# Fitting a nanobody to a SAM-dependent methyltransferase

This site on a SAM-dependent methyltransferase poses a mixed chemical problem. Acidic and basic side chains lie among aromatic rings, aliphatic helix surfaces and a glycine-rich loop, and one nanobody surface has to accommodate them together. All structures and binding effects described here come from computation, and none has been tested by experiment.

Target sequence: MAREYTARFPDWSTDLPLEKALLTAFAELVQTGGGRGGGTGPAADGGSGRGGGTGPVADAGSGRGGATAPVADVGSGPGGLTARLHALGLPVFGVDVSPRMVALAREAYPDLRFHVGSMTSLDLPPASLSGLTALYSTIHVPDEALPTVFAEFHRVLLPGAPALLAFQTSSSPEKTDHLHLSERFGHEIDLDYWFRPVNTIAALLEEAGLRVWARVEREPEGEETRGRGYVVARKDG

Starting nanobody: QLQLVESGGGLVQAGGSMRLSCAASRNIANYVVGWHRQAPGKQRELVAKILLSEINYADSVKGRFTISRDNTKNTVYLQMNSLKVEDTAVYYCAAYDYKSLDDYWGQGTQVTVSS

The predicted pose of the binder on its target:
């Protein structure tokens, strides 16, 4: 047990504090969204004193706990960011279209769940997720399929639940850039990339019923050729 | 910025062994990391790459070279055994995040195999 804890939660490998902060904020939105009890009760009351009697002893007998709906990391790849979300305390699982990536992720993170699946048709019930991330994964989705993807995100999220998207942006605020790669590091590949303005993604999320809560753009750094966009949206509810 | 610094190159006699190291400035556990080489007048070519448990070698080095990784040190190694004169090249460490288009390259380290 002790040997795997540090190794299973590797340091987040992004070199930028913004990305770390956004994952942390997303995790807090999921965790506070799950606590929607009490209606209009005072969110800022001194309820911290009440925790003394109900500390970490609670629910030791209940196992999986009550209403801990899972979080999906859609386009999880080799699983590193899924593991980071898990280290933040989220009940996260990964989904990726590549059986090769899922096999690698399962081997690297045996305590986490990964499934082969498509973001155009998630094999999940409606209103079943407490949050969703799509980190550098929607850039592989062509324009004609992107509304279907966001409709699926809306369908599977609980009311009020957040979605966090991250992506490389287009070179112009008015258009999508397309790039096809047939080779990387001397190996044959077949990948398409669509780089979009942040406002394009935000508008498509709104059209799918996911209200944009925040959007962030950052400039390219170092050898990066493109900026980054981030959108946090919530299902109305 | 991810920085990659190679070390361990130098002069070695044919049939000998050498170990190259690539130290990364931050965690690269989920990066694809590769060793590439460029002989004089030749195109740069992949020698070996690693992503988690998946490892690939160029045919010309299979059985002689071994790539490995120590994630606690953010370091990737290339153990080169049974070296041949034709292994003489500048060896570069390169890495990329699986989800990124951006490739990161070290400055290179010279390996010279004398007959």
């Amino acid at each position: 047990m002790a040997r795997e804890y540090t190794a299973r939660f590797p340091d987040w490998s992004t070199d930028l504090p913004l990305e770390k902060a956004l994952l942390t904020a997303f995790a807090e939105l999921v965790q506070t969204g799950g606590g929607r009890g009490g209606g209009t009760g005072p969110a800022a009351d001194g309820g911290s004193g009440r925790g003394g009697g109900t500390g970490p002893v609670a629910d030791a007998g209940s196992g999986r706990g009550g209403a801990t709906a899972p979080v999906a990391d859609v386009g999880s790849g080799p699983g590193g960011l899924t593991a980071r979300l898990h280290a933040l305390g989220l009940p996260v699982f990964g989904v990726d279209v590549s059986p090769r990536m899922v096999a690698l992720a399962r081997e690297a993170y045996p305590d986490l769940r990964f499934h082969v699946g498509s973001m155009t048709s998630l094999d999940l019930p409606p209103a079943s997720l407490s949050g969703l991330t799509a980190l550098y994964s929607t850039i592989h989705v062509p324009d004609e399929a992107l509304p279907t993807v966001f409709a699926e995100f809306h369908r599977v999220l609980l009311p009020g639940a957040p979605a966090l998207l991250a992506f490389q942006t287009s070179s112009s605020p008015e258009k999508t850039d397309h790039l096809h790669l047939s080779e990387r590091f001397g190996h044959e590949i077949d990948l398409d990339y669509w780089f979009r303005p942040v406002n394009t993604i935000a508008a498509l999320l709104e059209e799918a019923g996911l209200r944009v809560w925040a959007r962030v753009e950052r400039e390219p750094e170092g050898e990066e050729t493109r900026g980054r966009g981030y959108v946090v949206a919530r299902k109305d509810g | 910025q991810l920085q990659l610094v190679e070390s361990g190159g130098g002069l070695v006699q044919a049939g000998g062994s050498m170990r190259l190291s690539c130290a990364a400035s931050r965690n690269i556990a989920n990066y694809v990391v590769g060793w590439h080489r460029q002989a004089p007048g030749k195109q740069r070519e992949l020698v070996a790459k690693i992503l988690l448990s998946e490892i690939n070698y160029a045919d010309s080095v299979k059985g002689r070279f071994t790539i490995s990784r120590d994630n606690t040190k953010n370091t990737v190694y290339l153990q080169m055994n049974s070296l041949k004169v034709e292994d003489t090249a500048v060896y570069y460490c390169a890495a990329y995040d699986y989800k990124s288009l951006d490739d990161y390259w070290g400055q290179g380290t010279q390996v010279t195999v004398s007959s």

Numbering runs sequentially along each chain, without an antibody numbering scheme. Each variant is built on the current lead, the best design so far, and compared with it.

## The CDR3 charges and the CDR2 helix contact

The CDR3 substitution D103→Q gives a poorer predicted binder than the start. Binder D103 forms a salt bridge with target R184 and rests against target F185, whereas glutamine only grazes them. A neutral amide cannot pair with arginine as a carboxylate does, which probably explains the loss. D103 stays.

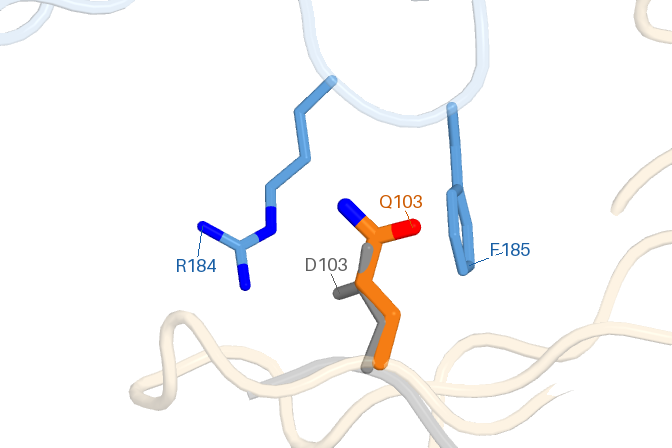
D103→Q beside target R184 and F185, with the old side chain gray, the new one orange and target residues blue. Here and below, any dashes link polar atoms that lie close in one sampled model; some don't hold up in repeat predictions, and the text doesn't count them.

In CDR2, L51→W has a strongly negative predicted effect. The leucine lies against M101 and L104 on a target helix, but with tryptophan the nanobody cannot be placed reliably. The indole may be too bulky for this spot, although there are no new contacts to confirm that. Leucine is retained.

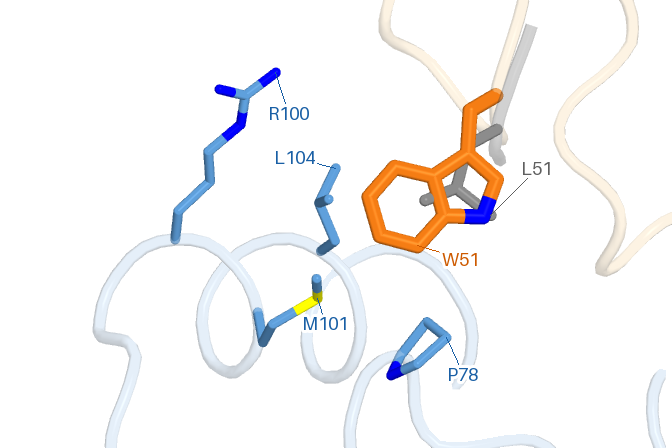
L51→W with target P78, R100, M101 and L104.

With S100→D in CDR3, the nanobody is predicted to bind more tightly. Serine contributes a hydrogen bond from its backbone to target R184. Aspartate keeps it, while adding a hydrogen bond to target Q168 and a salt bridge with target R228. These gains apparently outweigh repulsion from nearby target E224, and the variant becomes the current lead.

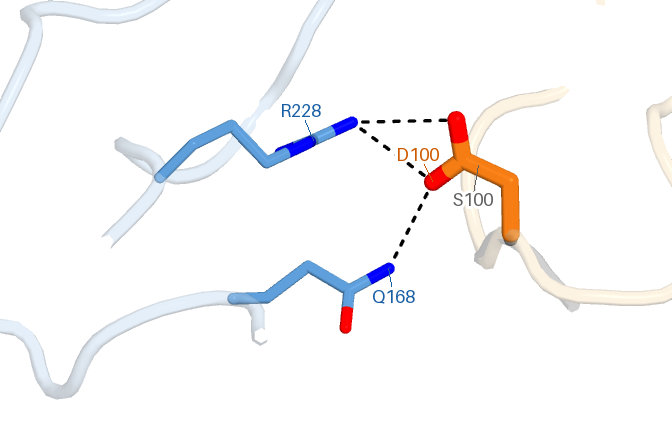
S100→D with target Q168 and R228.

Y96→E, also in CDR3, is far inferior by the score and is dropped. Both side chains lie against target R184 and F185, and glutamate even adds a salt bridge to that arginine, so the contacts alone do not explain the result. Perhaps the broad tyrosine ring buries these flat groups in a way that a charge pair cannot replace.

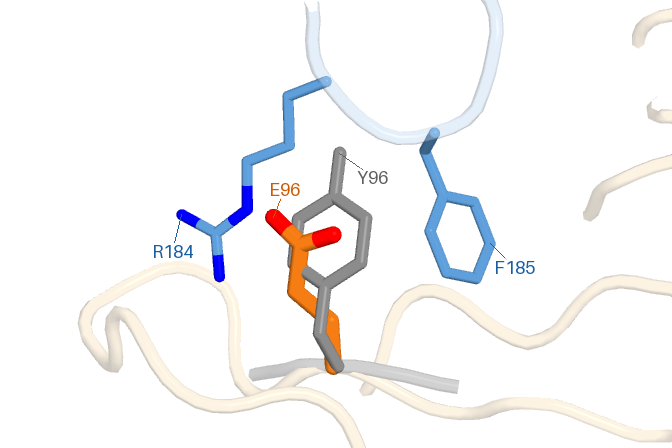
Y96→E with target R184 and F185.

## CDR1 and the middle of CDR3

Combining N30→G in CDR1 with D100→S yields a much poorer predicted binder. In the current lead, binder N30 hydrogen bonds to target Y109 and the backbone of target G80, while binder D100 engages target Q168 and R228. The variant has no dependable bound arrangement. It differs from the starting design only by the glycine, which suggests that the asparagine helps seat the nanobody or shape its loop. Neither substitution is kept.

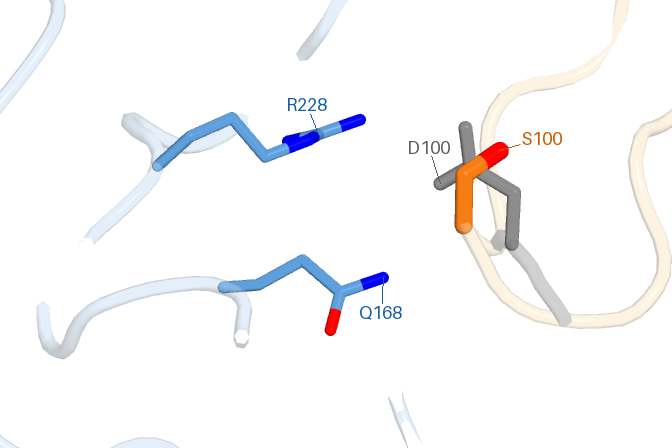
D100→S with target Q168 and R228.

The variant carrying V33→K in CDR1 and D102→K in CDR3 is predicted to bind far more weakly and is set aside. Binder V33 only brushes target F185, and its replacement finds no stable partner. Binder D102 hydrogen bonds to target T225 and pairs with target R228, whereas lysine scarcely reaches target E223 and T225. The nanobody shifts, losing its N30 hydrogen bonds and its L51 contact with target L104. Reversing a charge beside arginine is a plausible cause, but the two substitutions are not separated.

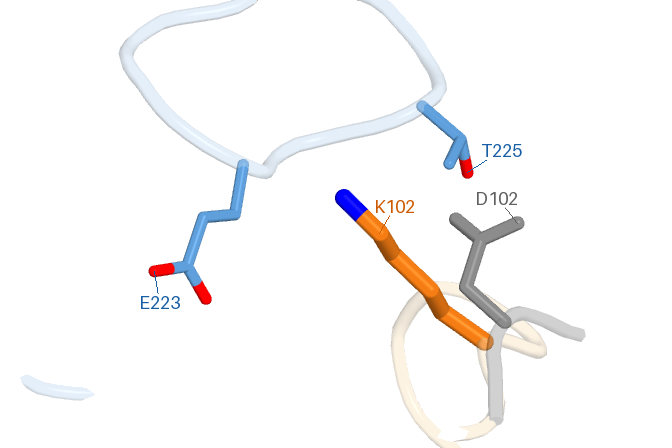
D102→K with target E223 and T225, the old binder superimposed on the new pose.

Together, V32→T in CDR1 and K99→G in CDR3 have a positive predicted effect, and both enter the current lead. Threonine sits against target F185 as valine does. Glycine preserves a backbone hydrogen bond to target Q168 but gives up the lysine's contact with target Y136 and its bonds to the backbone of target G75 and L135.

Elsewhere, binder Y98 gains a hydrogen bond to target D96, and binder D100 loses its bond to target Q168. Binder D102 trades its salt bridge for a backbone hydrogen bond to target R184. Burying the lysine's charge may cost more than its bonds repay, or glycine may let the loop settle, though neither substitution can be credited alone.

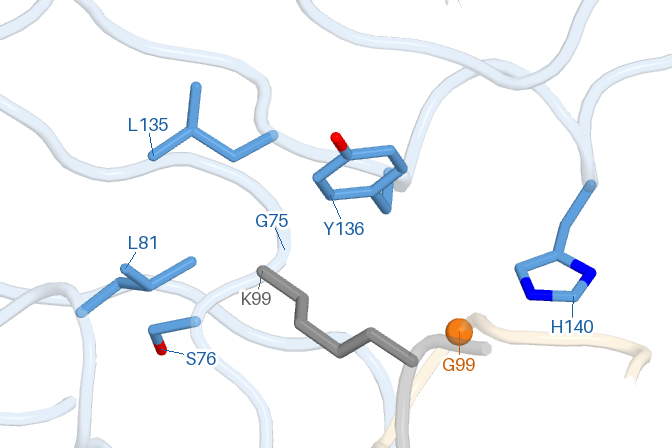
K99→G with target G75, S76, L81, L135, Y136 and H140.

L101→I in CDR3 is superior by the score and is carried forward. Either isomer nestles against L179, Y193 and F195 on the target's strands, with its backbone bonded to target R184. Isoleucine's branch near the backbone may suit this hydrophobic patch better, but the unchanged partners leave the reason open. In CDR1, binder R26 also gains a salt bridge with target D15.

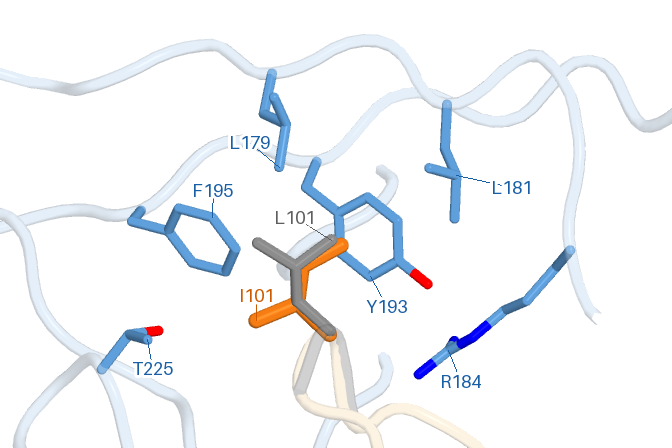
L101→I with target L179, L181, R184, Y193, F195 and T225.

## The glycine-rich loop and the neighboring helix

Predicted binding is essentially unchanged by Y98→T in CDR3, so the current lead keeps tyrosine. The ring touches target G77, P78 and M101 and hydrogen bonds to target D96, while threonine retains only the proline contact. Neighbors may compensate, since binder N30 now rests on target P78 and binder L51 reaches target M101.

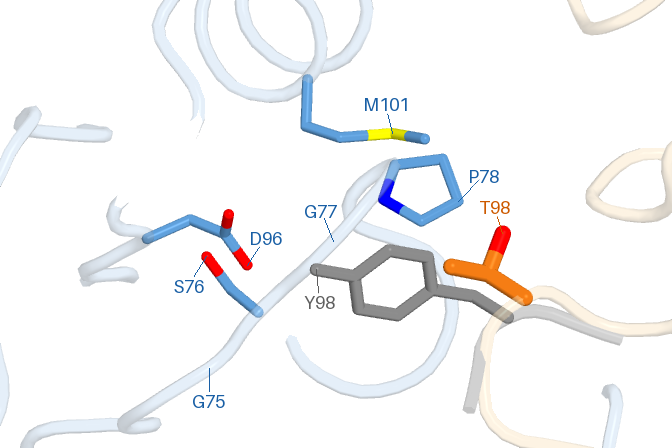
Y98→T with target G75, S76, G77, P78, D96 and M101.

L51→V makes the nanobody a much poorer predicted binder and is rejected. The shorter CDR2 side chain hardly reaches target L104, against which leucine sits, and CDR1 loses contacts with target D15, P78 and G80. Since tryptophan also fares badly here, the position seems to need a particular size and shape as well as hydrophobicity.

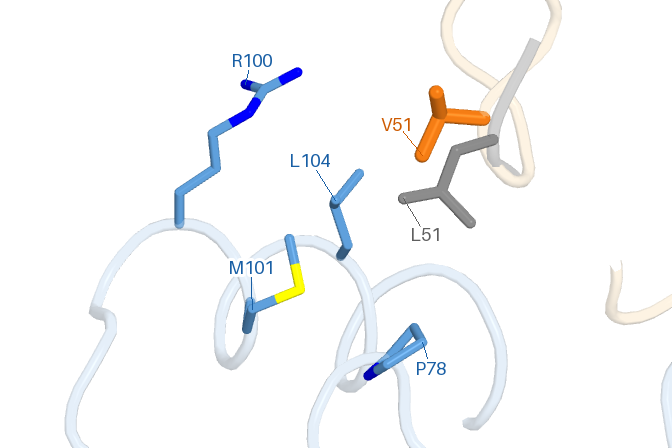
L51→V with target P78, R100, M101 and L104.

For the CDR3 pair Y96→R and G99→Y, the predicted effect is negative, and neither is adopted. Binder R96 still lies against target R184 and F185 but brings like charges together. Binder Y99 reaches target L81 and Y136 and hydrogen bonds to the backbone of target S76, G80 and L81. Meanwhile, binder N30 loses its hold on target P78 and G80. Repulsion, loss of the ring at binder position 96 or disturbance of CDR1 could each contribute.

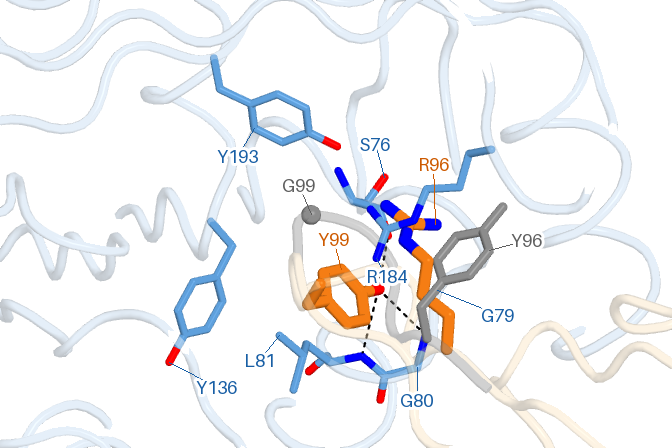
G99→Y and Y96→R with target S76, G79, G80, L81, Y136, R184 and Y193.

Pairing S53→H in CDR2 with G99→L produces a design that is far inferior by the score, so the current lead stands. Histidine keeps the serine's hydrogen bond to target E107 and adds packing against target L104 and E107. Leucine adds contact with target L81 and Y136, yet binder N30 again loses target P78 and G80. Bulk at binder position 99 may unsettle CDR1, although the histidine could also be responsible.

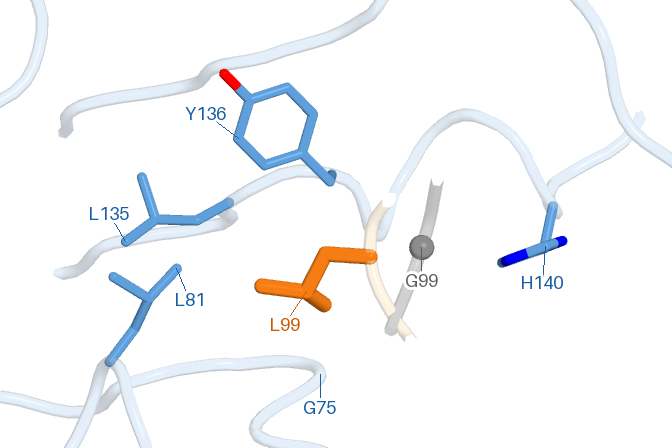
G99→L with target G75, L81, L135, Y136 and H140.

## The target loop bearing F185 and H187

With A94→F at the base of CDR3, the nanobody is predicted to bind much more weakly, and alanine stays. Both residues contact target F185. In the variant, binder W105 also meets that ring, but binder T32 loses it, and binder N30 and Y98 lose hydrogen bonds to target P78 and D96, respectively. The extra bulk probably crowds a space that target F185 already fills.

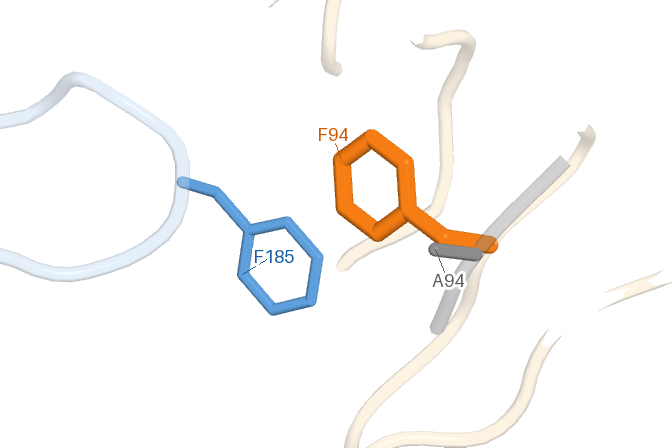
A94→F with target F185.

The CDR2 substitution K49→S is roughly neutral for predicted binding and is not taken up. Lysine lies along target H187 and hydrogen bonds to it, whereas serine makes only a glancing contact. Binder framework residue L46 now touches that histidine, which may offset the loss.

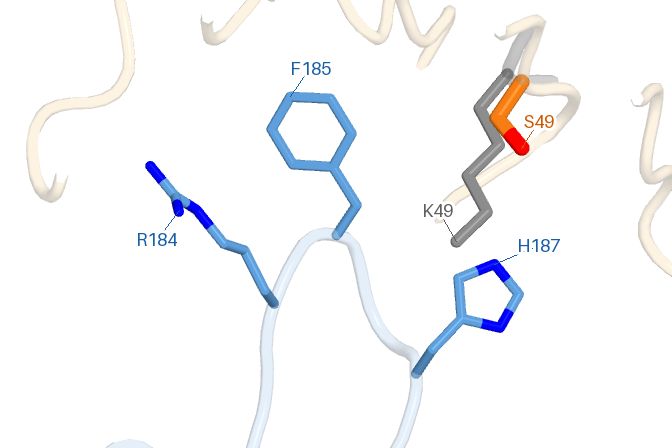
K49→S with target R184, F185 and H187.

## The whole interface

The best design overall carries V32→T, K99→G, S100→D and L101→I. It is a far better predicted binder than the start, and its interface is modeled with confidence.

Final nanobody: QLQLVESGGGLVQAGGSMRLSCAASRNIANYTVGWHRQAPGKQRELVAKILLSEINYADSVKGRFTISRDNTKNTVYLQMNSLKVEDTAVYYCAAYDYGDIDDYWGQGTQVTVSS

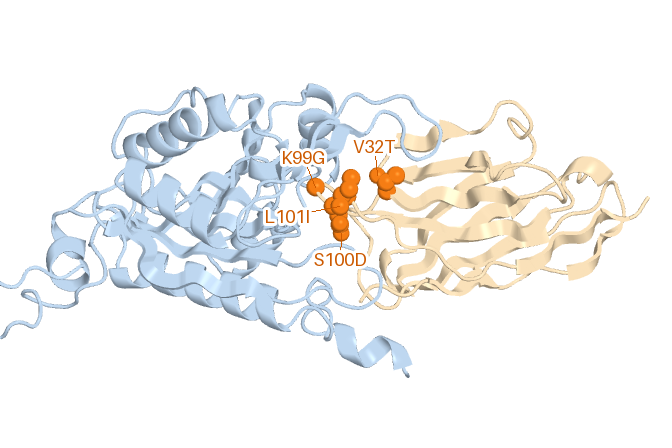
The final complex, with the target pale blue, the binder pale orange and side chains that differ from the start as orange spheres.

For this target, the predictions favor an acidic CDR3 with a hydrophobic anchor. Binder D100 and D103 pair with target R228 and R184, respectively, while binder I101 covers target L179, Y193 and F195. Around target F185, they favor an aromatic ring at binder position 96 and a small residue at 94. Against target L104, binder position 51 does best with leucine.

Less directly, the paired substitutions support keeping binder N30, T32, G99 and D102. Binder positions 49 and 98 tolerate the smaller polar residues tried. The changes to avoid in the binder are removing the CDR3 negative charges, replacing Y96 with a charged residue, resizing L51, and adding bulk at position 94 or, probably, 99, even when doing so creates new contacts.